The binder covered a surface of an N-terminal E2 ubiquitin-conjugating enzyme from Protostomia that comprised a serine-rich helix and neighbouring loops bearing both nonpolar and charged side chains.

Target sequence: MCKVIKKRLQKELMSLIKEPPPGVTVDAESVSQNLSQWIVNIDGVEGTLYEGEHFQLSFKFNNRYPFDSPEVVFIGPNIPIHPHIYSNGHICLSILTDDWSPALSVQSVCLSISSMLSSCREKKRPPDNTIYVKTCKKNPKETKWWYHDDSV

The starting design was a 93-residue minibinder that met this surface with its first and third helices.

Starting sequence: GIDFLLRLAELMFKQFLNNAEDFFDDFFDDDGDNDDTKEEIKDLIKELKEPFREFLRELRKGGGDRRVLQRKFRKFQRKLIRKIQRFIRRIIQ

A model of the two together, with the target as the first chain:
Amino acid sequence: MCKVIKKRLQKELMSLIKEPPPGVTVDAESVSQNLSQWIVNIDGVEGTLYEGEHFQLSFKFNNRYPFDSPEVVFIGPNIPIHPHIYSNGHICLSILTDDWSPALSVQSVCLSISSMLSSCREKKRPPDNTIYVKTCKKNPKETKWWYHDDSV
Amino acid sequence: GIDFLLRLAELMFKQFLNNAEDFFDDFFDDDGDNDDTKEEIKDLIKELKEPFREFLRELRKGGGDRRVLQRKFRKFQRKLIRKIQRFIRRIIQ
Repeated sequence: MCKVIKKRLQKELMSLIKEPPPGVTVDAESVSQNLSQWIVNIDGVEGTLYEGEHFQLSFKFNNRYPFDSPEVVFIGPNIPIHPHIYSNGHICLSILTDDWSPALSVQSVCLSISSMLSSCREKKRPPDNTIYVKTCKKNPKETKWWYHDDSV
Repeated sequence: GIDFLLRLAELMFKQFLNNAEDFFDDFFDDDGDNDDTKEEIKDLIKELKEPFREFLRELRKGGGDRRVLQRKFRKFQRKLIRKIQRFIRRIIQ
């Protein structure tokens, strides 16, 4: 891990520990063992559909962070049921892709996810959930059956 | 409720500005050869700060619909993020 990325991630870790957002805690042992992958706990906010629920996020950082966004997925036994969260833990959130900027941080992502959960009015999966999950599993096999299709 | 979402919006914006300042300070830590760029960064930070007060005023006027408030906040946030992305693309490549 490059010195610049390490310095940035250490600064972000200290900020999370010293001033955690509401319901957000970092798994300090996980981070101290591997700074390129963080486990962050997010609790459902009181008064929302997720009150009393506990979730885990996995953050993975590549060698171009903070220019590249972290890879962020829900993990563990409790993946929130939400119109923008797939059953495999993948998250439809634009700041994780097209709207990422080095001015964003782990804390920014956690706050955005907490805001997304807190604004939810109905617990349901994305309408394309089944196809999305199957497509990720079958990417090599789908390349194979396109051999016989001469259009596109 | 709505007061919590307004608090989150305020926190996210303040952190966004601090992170932007810290990132540019760390990135342009060399003496003298980027004075025009450092001045442009200061101007960019001012451009990010200035519309926030008006945005908060408009959010508070909007009443209590969580989905409307969330949508307005995301539009505002995206606008600021795009300004930074365009700036970075121009100067850092």

All structures were computed, and every verdict on binding was a prediction drawn from a modelled interface rather than a measurement. Each variant was made from, and compared with, the best design up to that point, called the parent sequence.

## Variant 1: F4T

With F4T applied, predicted binding was reduced. In binder helix 1, Phe4 had rested against target Pro22, Val45 and Ser118, whereas threonine only grazed Val45. The small, polar side chain probably left this largely nonpolar patch uncovered, and a new salt bridge from binder Asp65 to target Arg121 did not compensate. Phe4 was retained.

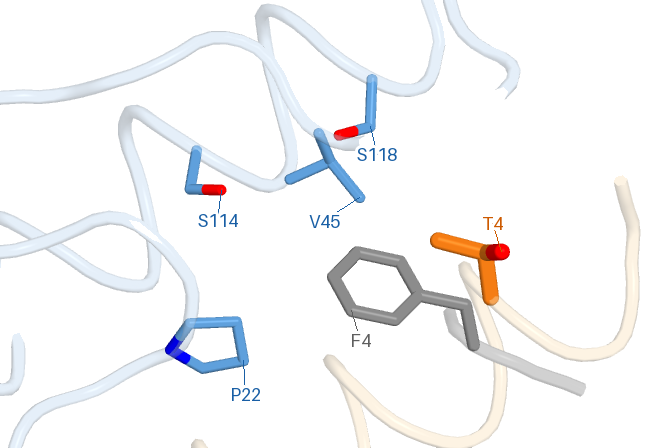
F4T beside target Pro22, Val45 and Ser118, with the old side chain gray, the new one orange and target residues blue. Only one of the repeated predictions is pictured each time, with dashes for its possible hydrogen bonds; a bond that most other predictions lack is treated as absent in the text.

## Variant 2: Q70S

Q70S appeared detrimental to predicted binding and was dropped. In binder helix 3, Gln70 had hydrogen-bonded to target Ser115 and touched Ser119; serine made only a backbone hydrogen bond with Ser115. The binder shifted, and helix 1 gained some contacts but lost packing against target Leu111, Ser112 and Ser115, suggesting that reach at position 70 helped seat both helices.

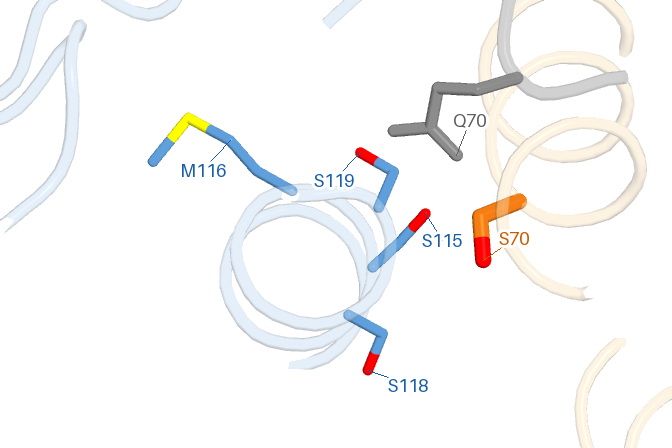
Q70S beside target Ser115, Met116 and Ser119.

## Variant 3: N19T

Introducing N19T gave tighter predicted binding, and this variant became the parent sequence. In helix 1, threonine still lay against target Ala103 but gave up asparagine's hydrogen bonds to that residue's backbone and to target Ser105. The benefit may have arisen elsewhere: binder Asp26 and Asp65 formed salt bridges with target Lys7 and Arg121, respectively, and binder Ile84 reached Ala103.

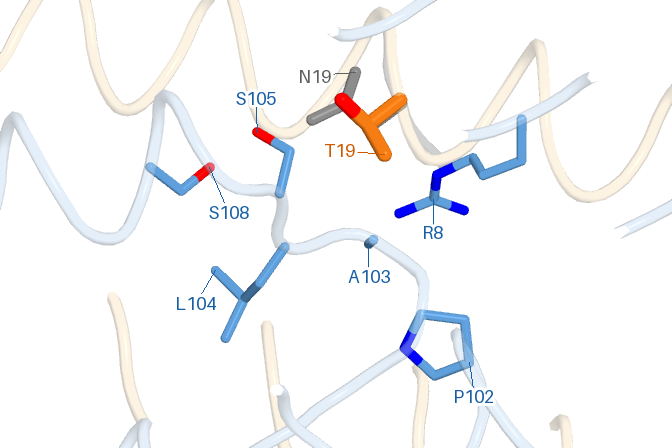
N19T beside target Ala103, Leu104 and Ser105.

## Variant 4: L11K

When L11K was evaluated, the variant was predicted to bind about as tightly as the parent sequence, which was kept. The helix 1 lysine preserved contact with target Leu111, presumably through its hydrocarbon stem, and hydrogen-bonded to the backbone of target Pro20. Removing water from its charged tip may have offset that gain.

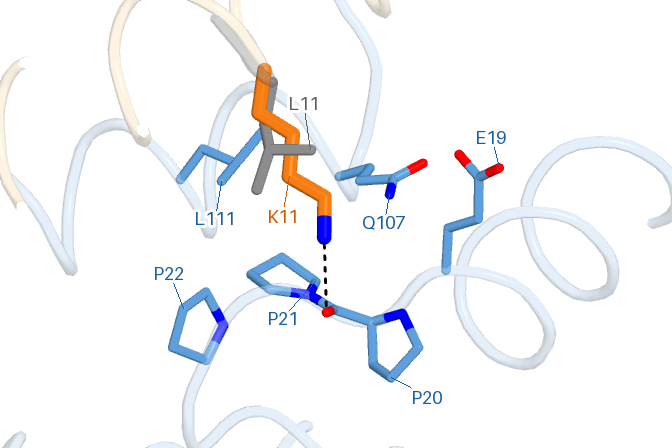
L11K beside target Pro20, Pro22 and Leu111.

## Variant 5: L5E/L11I/Q70Y

With L5E/L11I/Q70Y applied, modelled binding was enhanced, and all three swaps were carried forward. Binder Tyr70 traded glutamine's hydrogen bond for packing across target Ser115, Met116 and Ser119, while binder Arg74 gained a hydrogen bond to target Ser94. In helix 1, Glu5 made no lasting contact, and Ile11 met target Leu111 more lightly than leucine had. The broad aromatic ring was thus a plausible contributor, although no variant isolated it.

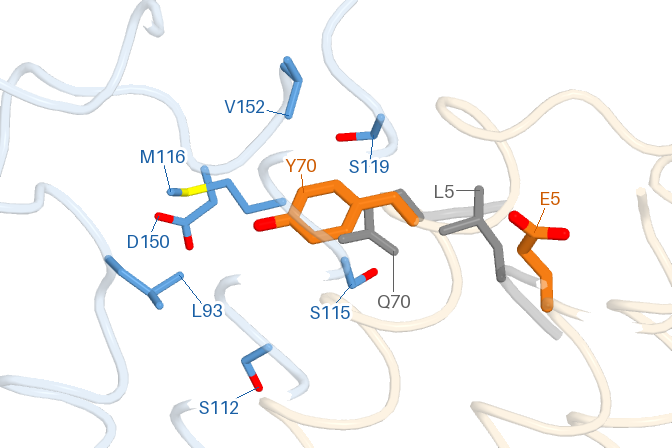
Q70Y and L5E with target Ser115, Met116 and Ser119.

## Variant 6: Q15V/R67Q

Q15V/R67Q appeared beneficial to computed binding and entered the parent sequence. In helix 3, binder Arg67 had placed a positive charge beside target Arg121; glutamine kept the contact and replaced the likely repulsion with a hydrogen bond. Binder Val15 lay against target Gln107, as its predecessor had, and binder Leu8 regained target Ser115. Relief of repulsion was a reasonable explanation, but the swaps were not tested separately.

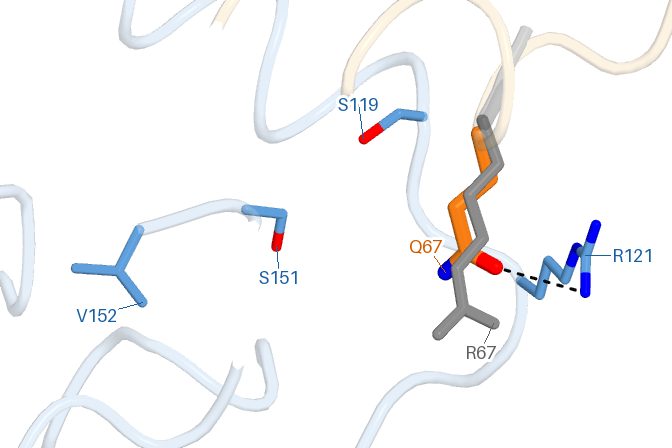
R67Q beside target Ser119 and Arg121.

## Variant 7: M12I/V15H/F23D

Introducing M12I/V15H/F23D into helix 1 gave far looser predicted binding, and the set was discarded. Binder Phe23 had covered target Pro66, Phe67 and Pro102, whereas aspartate paired with target Arg8 instead. Binder His15 also turned to Arg8, leaving target Gln107, and binder Ile12 exchanged target Leu111 and Ser112 for Ser108. The new polar contacts probably could not repay the lost aromatic packing, though any of the swaps may have contributed.

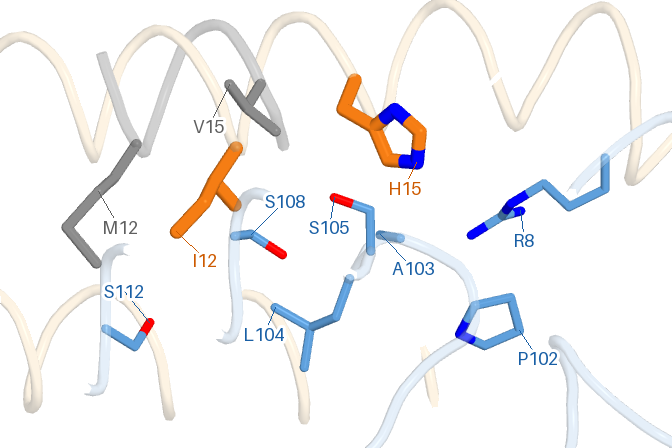
V15H and M12I with target Arg8, Ser105 and Ser108.

## Variant 8: F4L/M12Y/Y70L

Evaluation of F4L/M12Y/Y70L yielded a looser predicted binder than the parent sequence, which stood. Binder Leu4 still touched target Val45, and binder Tyr12 kept target Leu111 while exchanging Ser112 for Ser108. Binder Leu70 retained only target Ser119, losing tyrosine's contacts with Ser115, Met116 and Ser151. This narrower coverage, along with lost bonds to target Arg121, offered a possible cause without singling out one swap.

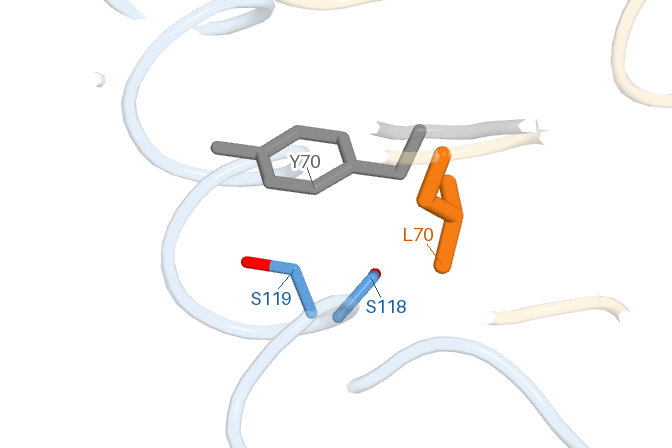
Y70L beside target Ser118 and Ser119, with the old binder laid onto the new pose.

## Variant 9: R74T

With R74T applied, predicted binding was roughly maintained, and the swap was not adopted. In helix 3, Arg74 had hydrogen-bonded to target Ser94 and the backbone of target Val152, while threonine had no stable partner. Those bonds apparently added little, perhaps because water could satisfy the same groups.

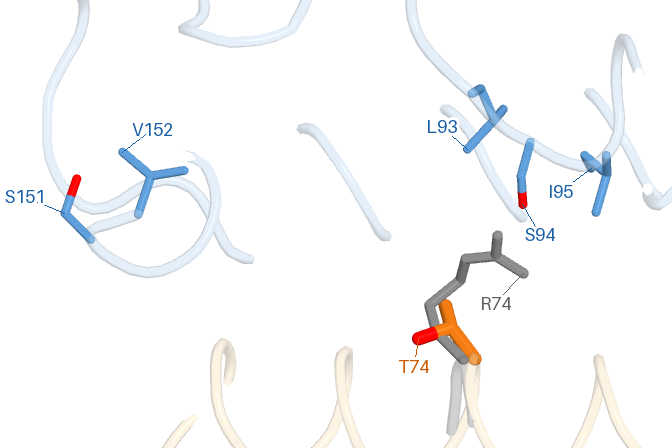
R74T beside target Ser94 and Val152.

## Variant 10: M12Q/R66A

M12Q/R66A appeared beneficial to predicted binding and gave the next parent sequence. Binder Gln12 preserved methionine's packing against target Leu111 and added a hydrogen bond to target Ser112, suiting a surface of mixed polarity. Binder Ala66 lost arginine's bond to the backbone of target Gly47 but settled against target Ser119. Binder Glu5 now hydrogen-bonded to target Ser115 and Ser118, and binder Phe4 regained target Pro22. Either swap could have allowed this apparently closer fit.

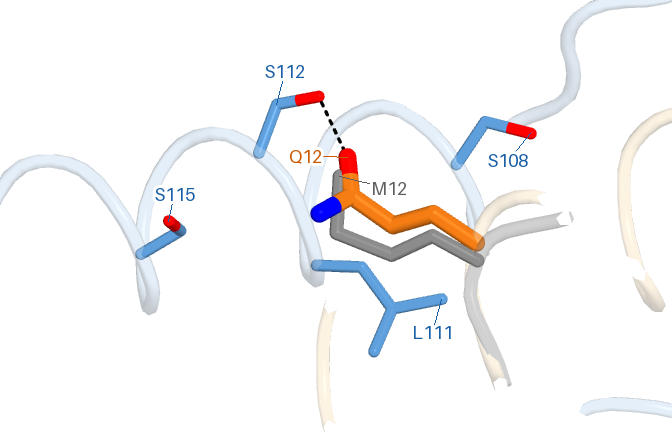
M12Q beside target Leu111 and Ser112.

## Variant 11: N18K/I45L

Introducing N18K/I45L left predicted binding about level and the parent sequence unchanged. Neither position 18 in helix 1 nor position 45 in helix 2 engaged the target consistently before or after, which probably explained the tolerance.

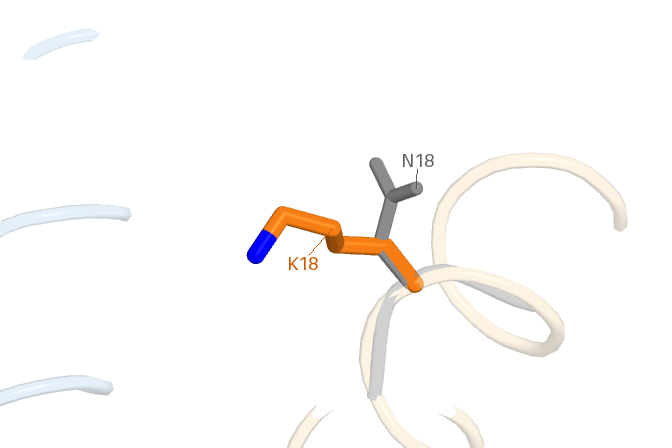
N18K, with no target residue near enough to be drawn.

## Variant 12: D3Q/D29E

When D3Q/D29E was evaluated, the result was a far looser predicted binder, and it was set aside. Neither aspartate, in helix 1 or the following loop, had held a stable contact, and binder Glu29 merely brushed target Lys7. Elsewhere, binder Phe4, Glu5 and Asp65 lost target Pro22, Ser118 and Arg121, respectively. Contacts at the swapped positions did not explain so large a decline.

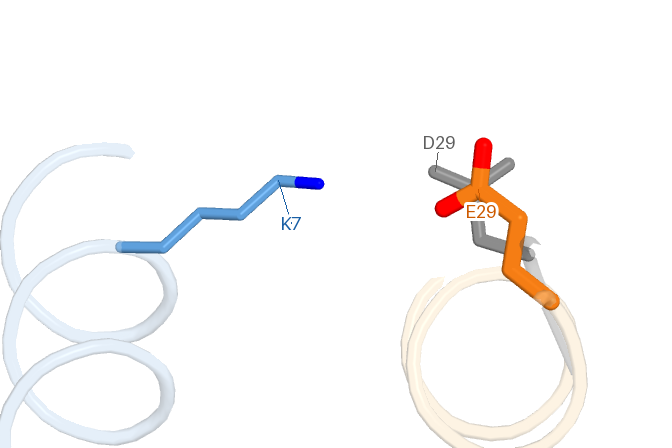
D29E beside target Lys7.

## Variant 13: E5V/F27L/Q77V

With E5V/F27L/Q77V applied, computed binding was reduced, so none of the swaps was kept. Valine could not reproduce the hydrogen bonds from binder Glu5 to target Ser115 and Ser118, and binder Leu27 lost phenylalanine's contact with target Phe67. Binder Gln77 had made only glancing contacts, which valine lacked. Both polar and aromatic losses may have mattered.

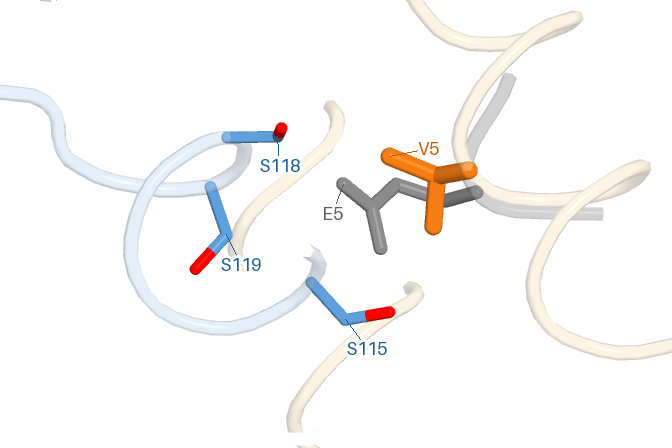
E5V beside target Ser115, Ser118 and Ser119.

## Variant 14: Q77N/R78S/I81F

Q77N/R78S/I81F, all in helix 3, appeared strongly detrimental to predicted binding and was rejected. Binder Arg78 had formed salt bridges with target Asp99 and Asp150, which the short, neutral serine could not replace. Binder Phe81 kept isoleucine's contact with target Leu104 but not Asp99, and binder Asn77 found no steady partner. Leaving the acidic patch unpaired was a likely cost, though not separable from the other changes.

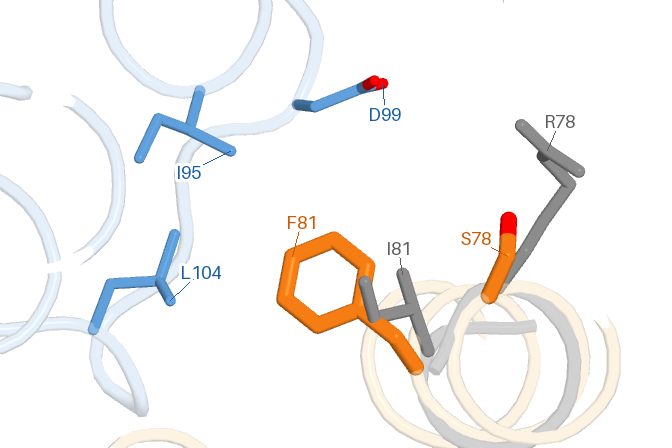
I81F and R78S with target Ile95, Asp99 and Leu104, the old binder laid onto the new pose.

## Variant 15: F16A/R74K

Introducing F16A/R74K gave far looser predicted binding, and the parent sequence was retained. The variant could not be placed reliably on the target, so its contacts were unknown. Previously, binder Phe16 had lain against target Ala103 and Leu104, and binder Arg74 had engaged target Ser94 and Asp150. Because R74T had been tolerated, suspicion fell on the missing phenyl ring, although that comparison involved an earlier parent sequence.

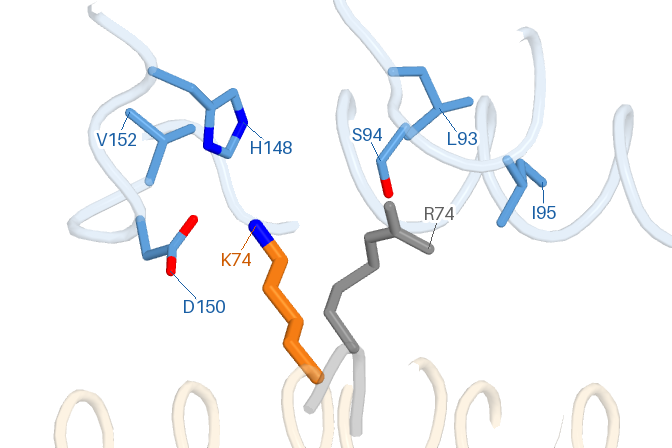
R74K beside target Ser94 and Asp150.

## The resulting design and the target's preferences

The best design was variant 10, which carried L5E/L11I/M12Q/Q15V/N19T/R66A/R67Q/Q70Y. It had a confidently modelled interface and was predicted to bind far better than the starting design.

Final sequence: GIDFELRLAEIQFKVFLNTAEDFFDDFFDDDGDNDDTKEEIKDLIKELKEPFREFLRELRKGGGDAQVLYRKFRKFQRKLIRKIQRFIRRIIQ

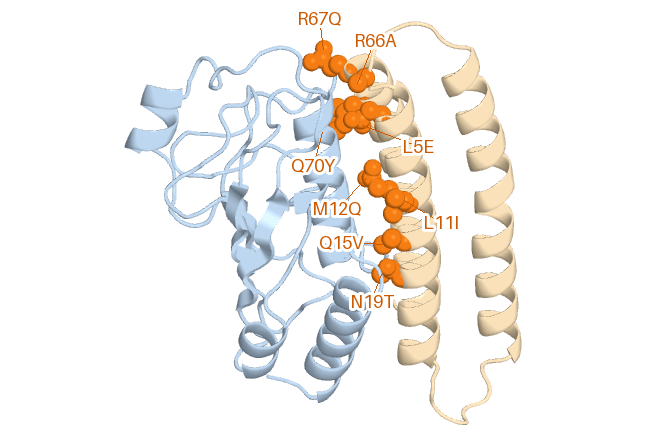
The final complex, with the target pale blue, the binder pale orange and side chains differing from the start as orange spheres.

Along binder helix 1, the predictions favored aromatic side chains over the target's nonpolar patches: Phe4 on Pro22 and Val45, Phe16 on Ala103 and Leu104, and Phe23 and Phe27 around Phe67. They also favored threonine at binder position 19, and designs in which Glu5 and Gln12 hydrogen-bonded to target serines. In binder helix 3, the preferred combination was a small Ala66, a neutral Gln67 beside target Arg121, a broad Tyr70 over target Ser115, Met116 and Ser119, and a positive Arg78 against target Asp99 and Asp150.

Single swaps supported the importance of binder positions 4, 19 and 70, while the other preferences were inferred from combinations. Positions 11, 18, 45 and 74 tolerated at least one substitution. The predictions argued against shrinking the aromatic residues or making them polar, removing the charge of Arg78, placing positive charge next to target Arg121, and replacing binder Asp3 and Asp29 together, even though neither had a steady partner on the target.